The target was a DUF3261 domain-containing protein from Microbulbifer, possibly one domain of it: MFGRLSACLWLLLLAGCSTQPQSQPQLRPLAPLLDGEPRQLTQHIVVQYRGEQRDLIGASLLAPEQLQVSLLTPQGVSLLDIHYDGREVTAQQHLGRSRQIPPRALLADMQLVYWPLEMLQRSLPAPWQLRESRAENTRLRQLFLRGTLYTEVRYSTVDIWRADVQLEQKVLDYGLSIRNL

The starting design was a 63-residue minibinder: MKEKLKKADKETIEIAYEMFKEDYGNYEEIINLDDPEDVEDFFELFKFYVEQAEAIKLNYEED

Predicted starting complex, target first:
Amino acid sequence: MFGRLSACLWLLLLAGCSTQPQSQPQLRPLAPLLDGEPRQLTQHIVVQYRGEQRDLIGASLLAPEQLQVSLLTPQGVSLLDIHYDGREVTAQQHLGRSRQIPPRALLADMQLVYWPLEMLQRSLPAPWQLRESRAENTRLRQLFLRGTLYTEVRYSTVDIWRADVQLEQKVLDYGLSIRNL
Amino acid sequence: MKEKLKKADKETIEIAYEMFKEDYGNYEEIINLDDPEDVEDFFELFKFYVEQAEAIKLNYEED
Repeated sequence: MFGRLSACLWLLLLAGCSTQPQSQPQLRPLAPLLDGEPRQLTQHIVVQYRGEQRDLIGASLLAPEQLQVSLLTPQGVSLLDIHYDGREVTAQQHLGRSRQIPPRALLADMQLVYWPLEMLQRSLPAPWQLRESRAENTRLRQLFLRGTLYTEVRYSTVDIWRADVQLEQKVLDYGLSIRNL
Repeated sequence: MKEKLKKADKETIEIAYEMFKEDYGNYEEIINLDDPEDVEDFFELFKFYVEQAEAIKLNYEED
């Protein structure tokens, strides 16, 4: 085993993963699908993570029976396709493994930005808390995990669907700048 | 990066792997363990889940 990190991963994967059926800490669940008229979004998304910046095009269908998200390069090359039916997530990854985008984290962030506040609050178990406030002509959402600011979402205007959005994930230290096209 | 993984206890790694499995399935089915480059690429991807699991574990257990 040819690096300390590889050796640690080997030991942990061998020791624990298949034999621990007991209770798990409550993971953050995805919310149900969004009711109402279907929406199609086309967005320019700038991701900042680990000192790198990536420009992406997002194409999404938000409908009562499904949530579909496709991420592409600005040149139209497909990077990730996600389907969520309200219960299960399936995804097709086209990036090399070290650069792949975690599908459930992406969906959770999208829901945090666009889902109605009350719907998200009903879906979030303790110790998660979601708060929303307004300042001037803007909107702010803050997701807390037991009092620690986990994600912050800033909207350039109060209309969620028309705003430019800045999302900052404070724990994993990444940012998304989202603009509708 | 390496210090975070060295410090992660077994429970944190188990939580991280549960989240990883929801996105990718069992690691043995997707990683070529004979390819050091693939193992390193997996490790970089898995680090995301370890960091998330650390936050969840710390806040879950402080209650």

The site combined nonpolar patches with arginines. Binder helix 2 lay against target P25, L27, P103 and R104, while helix 4 met target R50, R97 and a patch formed by P102, A105, L172 and Y174. All structures and binding effects here were computed, and experiments might show otherwise.

When Y17F, K47R and F48L were put into the starting binder, predicted affinity fell sharply. Binder Y17 had rested on target C17, K47 had grazed target R50, and F48 had covered the nonpolar patch around target L172. The mutant could not be placed reliably. Leucine may have been too small to replace the ring, but its effect was not isolated.

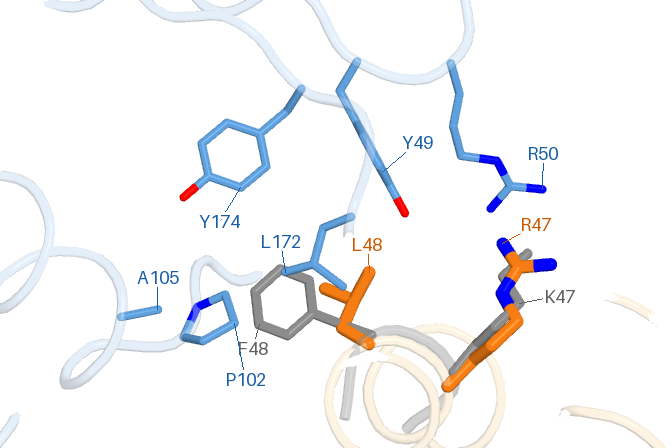
Binder F48L and K47R near target R50, P102, L172 and Y174, with old side chains gray, new ones orange and target residues blue. Dashes in these pictures mark polar contacts in a single prediction; some don't hold up in repeat predictions, and the text doesn't count them.

I15F and I31V rendered the binder more potent than the start in the model, and this design became the running best. Where I15 had touched only target P25, F15 spanned P25, Q26 and L27, suggesting that a broad ring suited this loop. Binder position 31 still only brushed target R97. Elsewhere, binder E22 gained contact with target L27, and binder I56 with target L145.

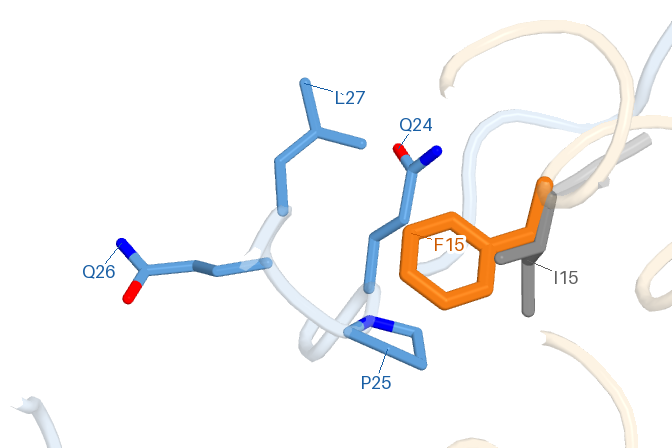
Binder I15F beside target Q24, P25, Q26 and L27.

For M19Y, F42Y and F48L, the computed consequence was a large loss of binding. Binder M19 had lain against target L27, and F42 had skimmed target R97; afterward, no dependable pose emerged. This second setback involving F48L again hinted that the nonpolar patch favored phenylalanine, although either new tyrosine could have contributed.

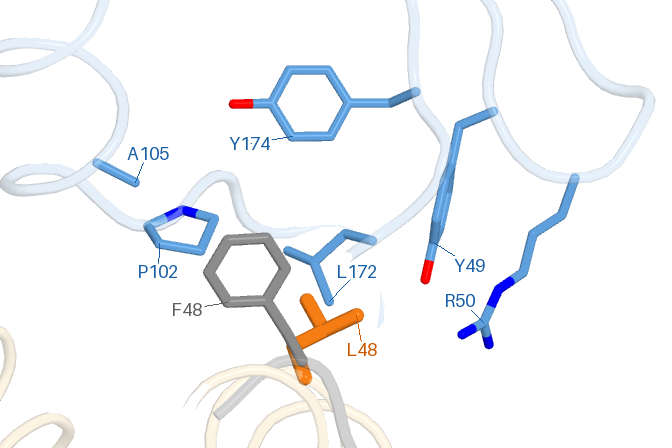
Binder F48L among target P102, A105, L172 and Y174.

Given V39I and L45K, the model expected greatly diminished binding. Binder V39 had made no lasting contact, and L45 had only grazed target R97 and Q100. The mutant's placement was uncertain. A lysine near that arginine may have been repelled, or losing leucine may have disturbed the binder's own packing.

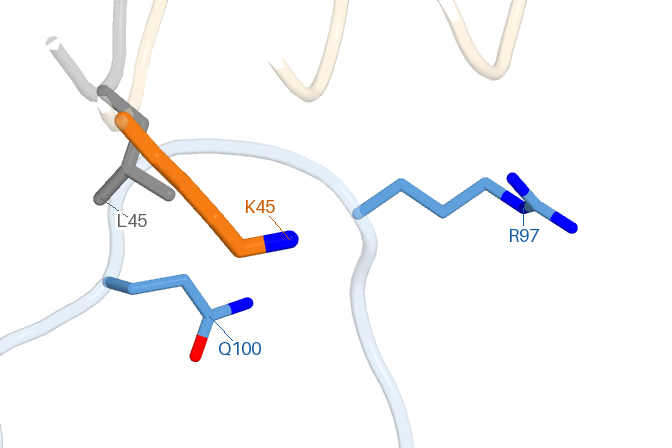
Binder L45K near target R97 and Q100.

With M19I, I30T and I56L in the binder, predicted affinity rose, and all three were carried forward. Binder T30 kept the backbone hydrogen bond to target R97 and added side-chain hydrogen bonding, which isoleucine cannot offer. Nearby, binder Y27 gained packing against target R97 and a hydrogen bond to target Q100. Binder I19 still met target L27, though binder F15 and E22 no longer did, and L56 kept target W128 but released L145. The new polar contacts plausibly outweighed the lost packing.

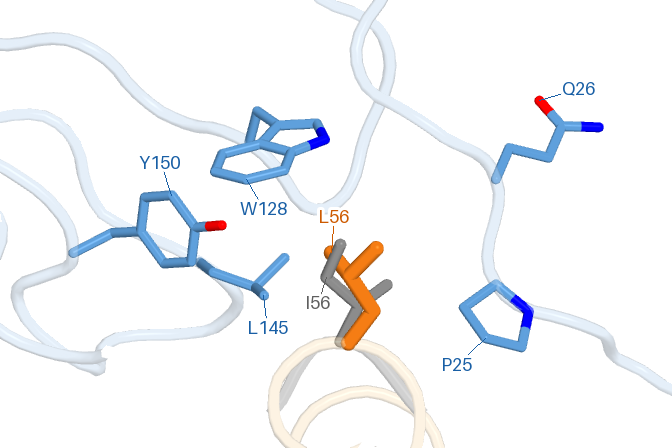
Binder I56L among target P25, W128, L145 and Y150.

E28D, K57R and E62K made the binder more potent in the prediction, giving a new running best. None of the new side chains touched the target steadily, and K57's light contact with target P25 was gone. Binder N59 settled against target R146, but the contacts did little to explain the gain.

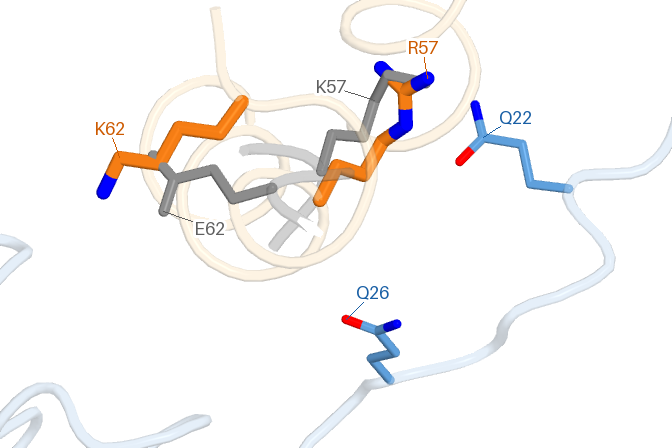
Binder K57R and E62K with target Q22 and Q26, the old binder overlaid on the new pose.

The modelled consequence of Y17L, E51A and L58K was essentially no difference in binding, so they were not kept. Binder positions 17 and 58 lacked steady contacts before and after, while A51 retained a glancing contact with target L172 and lost that with R50. The pose shifted, and binder T30 gave up its side-chain hydrogen bond to target R97, a caution against crediting that bond too heavily.

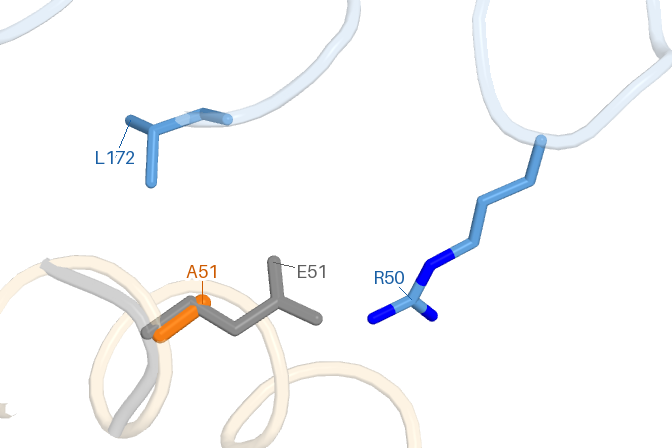
Binder E51A near target R50 and L172.

Given E44Q and L56K, binding was expected to be much weaker. Binder E44 had formed a salt bridge and a backbone hydrogen bond with target R50; neutral Q44 held neither. Binder K56 left target W128 for K170, V171 and a salt bridge with D173. In the shifted pose, binder D23 also lost its packing against target P103 and its hydrogen bond to R104. The new charge pair apparently could not make up for the contacts surrendered.

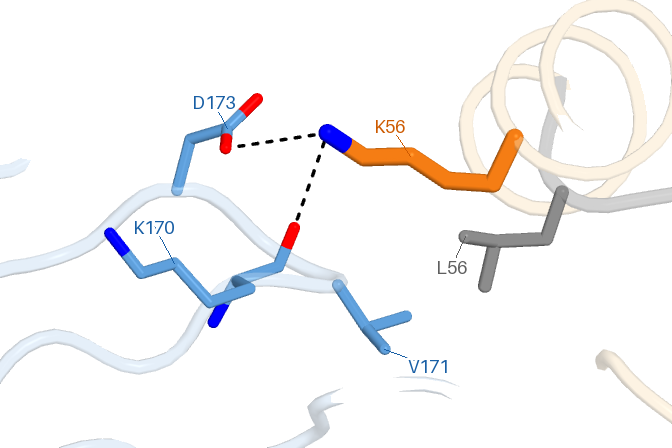
Binder L56K with target K170, V171 and D173, the old binder overlaid on the new pose.

When K10A and P36I were introduced, predicted affinity held about level, and the running best stood. Binder A10 found a contact with target G16 that lysine had lacked, perhaps too small to matter. Position 36 stayed out of the interface.

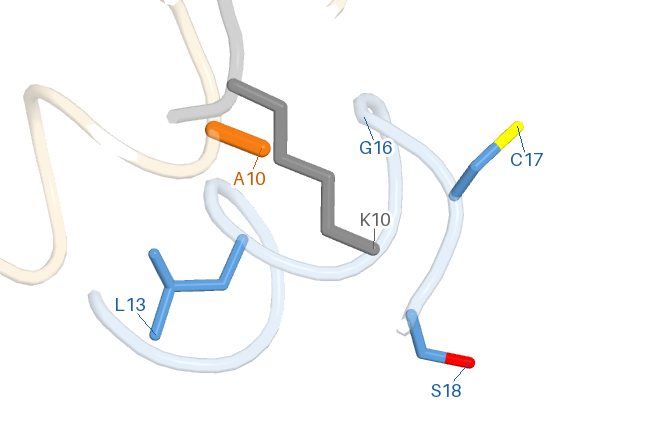
Binder K10A beside target L13, G16, C17 and S18.

F43Y and K47G left the binder far less potent than the running best in the model. Neither residue at binder position 43 engaged the target. K47 had leaned on target R50 despite their like charges, so glycine removed packing along with any repulsion, and may also have loosened helix 4. The pose moved, breaking the backbone hydrogen bond from binder T30 to target R97.

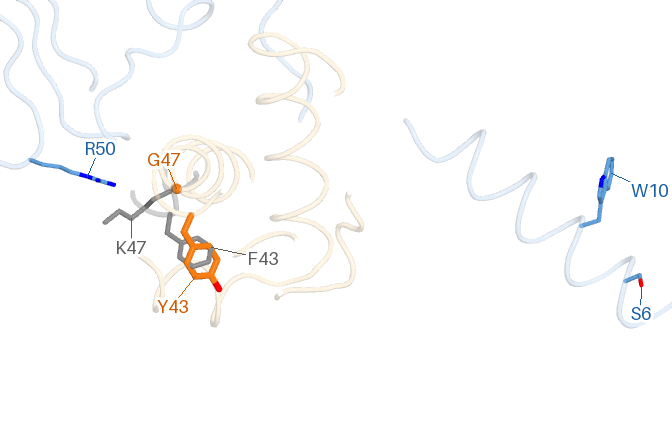
Binder K47G and F43Y with target S6, W10 and R50.

For D23Y, Y27W and Y49M, the prediction was a large loss in complex formation. Binder D23 had hydrogen-bonded to the backbone of target R104, a role well suited to a small carboxylate near the start of a helix. Binder Y27 had hydrogen-bonded to target R97 and Q100, and binder Y49 had rested on target P102. With all three replaced and no trustworthy pose, the loss could not be assigned to any one.

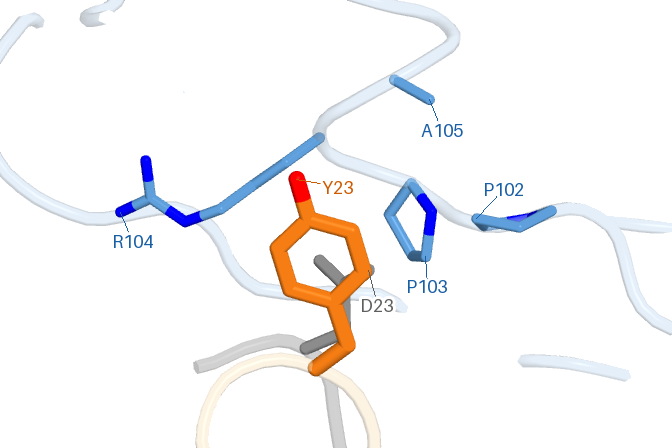
Binder D23Y beside target P102, P103, R104 and A105, the variant overlaid on the earlier design's pose.

Given E44D, Y49S and Y60Q, the model expected severely diminished binding. Binder D44 kept its charge yet lost the salt bridge to target R50, suggesting that reach mattered too. Binder S49 no longer touched target P102, and Q60 merely skimmed target Q24, where tyrosine had packed. Binder Y24 also lost its hydrogen bonds to target Q93 and Q100. Any of these smaller side chains could have been responsible.

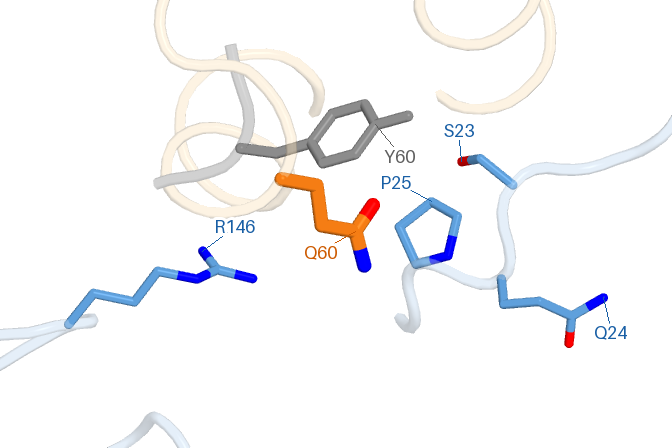
Binder Y60Q near target S23, Q24, P25 and R146.

Once K2I and A8V were put in, computed affinity rose, and both were retained. Neither position contacted the target steadily before or after, so the effect was presumably indirect. Target Q24 gained hydrogen bonds from the binder's E11 backbone and R57, along with packing from binder F15, while binder N59 parted from target R146.

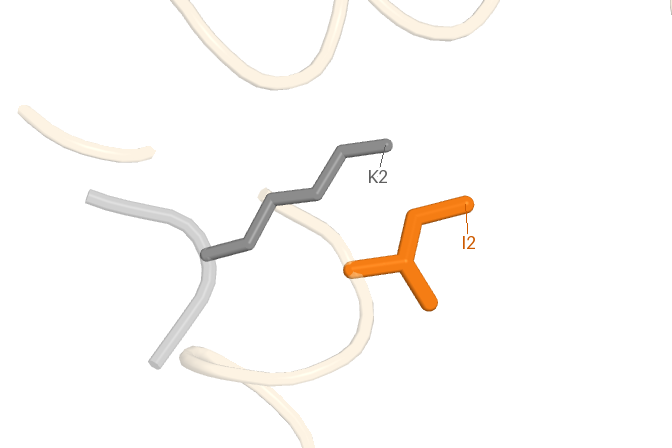
Binder K2I, the old binder overlaid on the new pose, with no target residue close enough to draw.

I13T and R57Q were predicted to render the binder less potent than the running best. Binder T13 lost a faint contact with target L13. Q57 still lay against target P25 but lacked arginine's hydrogen bond to Q24, possibly because glutamine is shorter. Binder F15 also slipped off target L27.

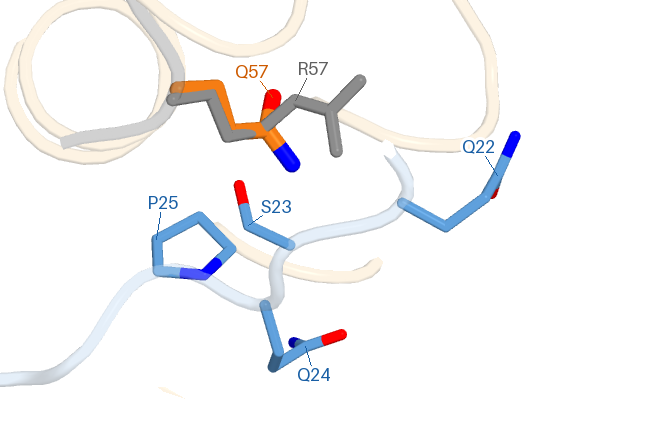
Binder R57Q beside target Q22, S23, Q24 and P25.

The computed consequence of E11N and Y27K was a loss of binding. Binder E11 had contacted target Q22 and Q24, whereas N11 only brushed target S18, Q20 and P21. Binder Y27 had packed against target R97 and Q100, but K27 scarcely reached R97, whose positive charge may have repelled it. The pose shifted, and binder F15 lost target Q24 and L27.

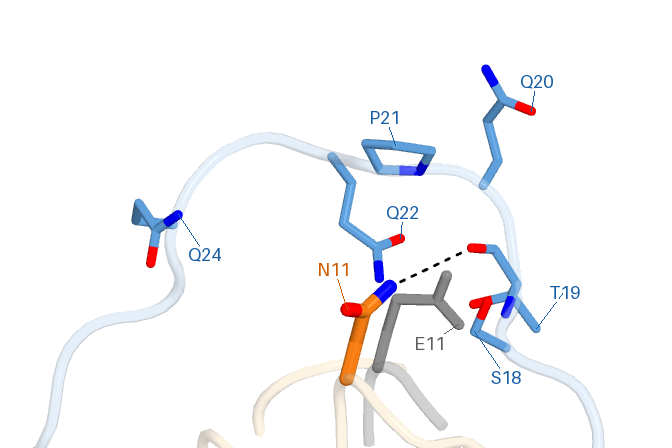
Binder E11N near target S18, Q20, P21, Q22 and Q24.

The best design overall carried K2I, A8V, I15F, M19I, E28D, I30T, I31V, I56L, K57R and E62K. It had a confidently modelled interface and was predicted to bind far better than the start: MIEKLKKVDKETIEFAYEIFKEDYGNYDETVNLDDPEDVEDFFELFKFYVEQAEALRLNYEKD

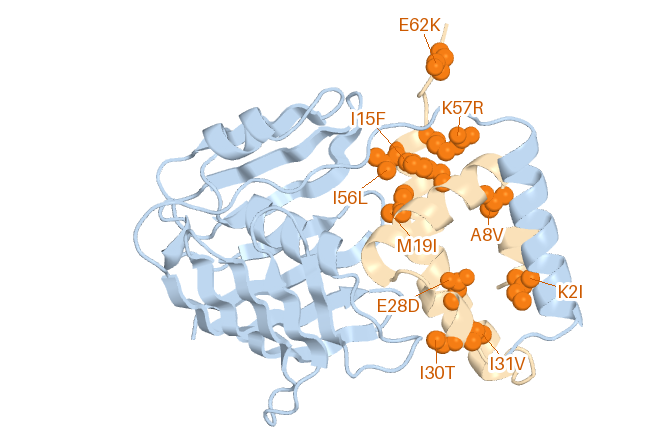
The final complex, with the target pale blue, the binder pale orange and side chains that differ from the start as orange spheres.

The predictions favored aromatic binder residues on the target's proline-bearing surfaces: F15 along target Q24, P25 and L27, F48 and Y49 around target P102, and Y60 by target P25. Aliphatic I19 and L56 suited target L27 and W128, respectively. Binder acids were favored near the arginines, with D23 at the backbone of target R104, D38 at target R97, and E44 long enough to reach target R50. The hydroxyl-bearing binder residues Y24, Y27 and T30 engaged target Q93, R97 and Q100, while the binder's E11 backbone and R57 held target Q24.

The model disfavored designs that shrank the rings at binder positions 48, 49 or 60, replaced D23 or E44, put lysine at 27, 45 or 56, or put glycine at 47. Because mutations always came in groups, each preference for a single position remained an inference.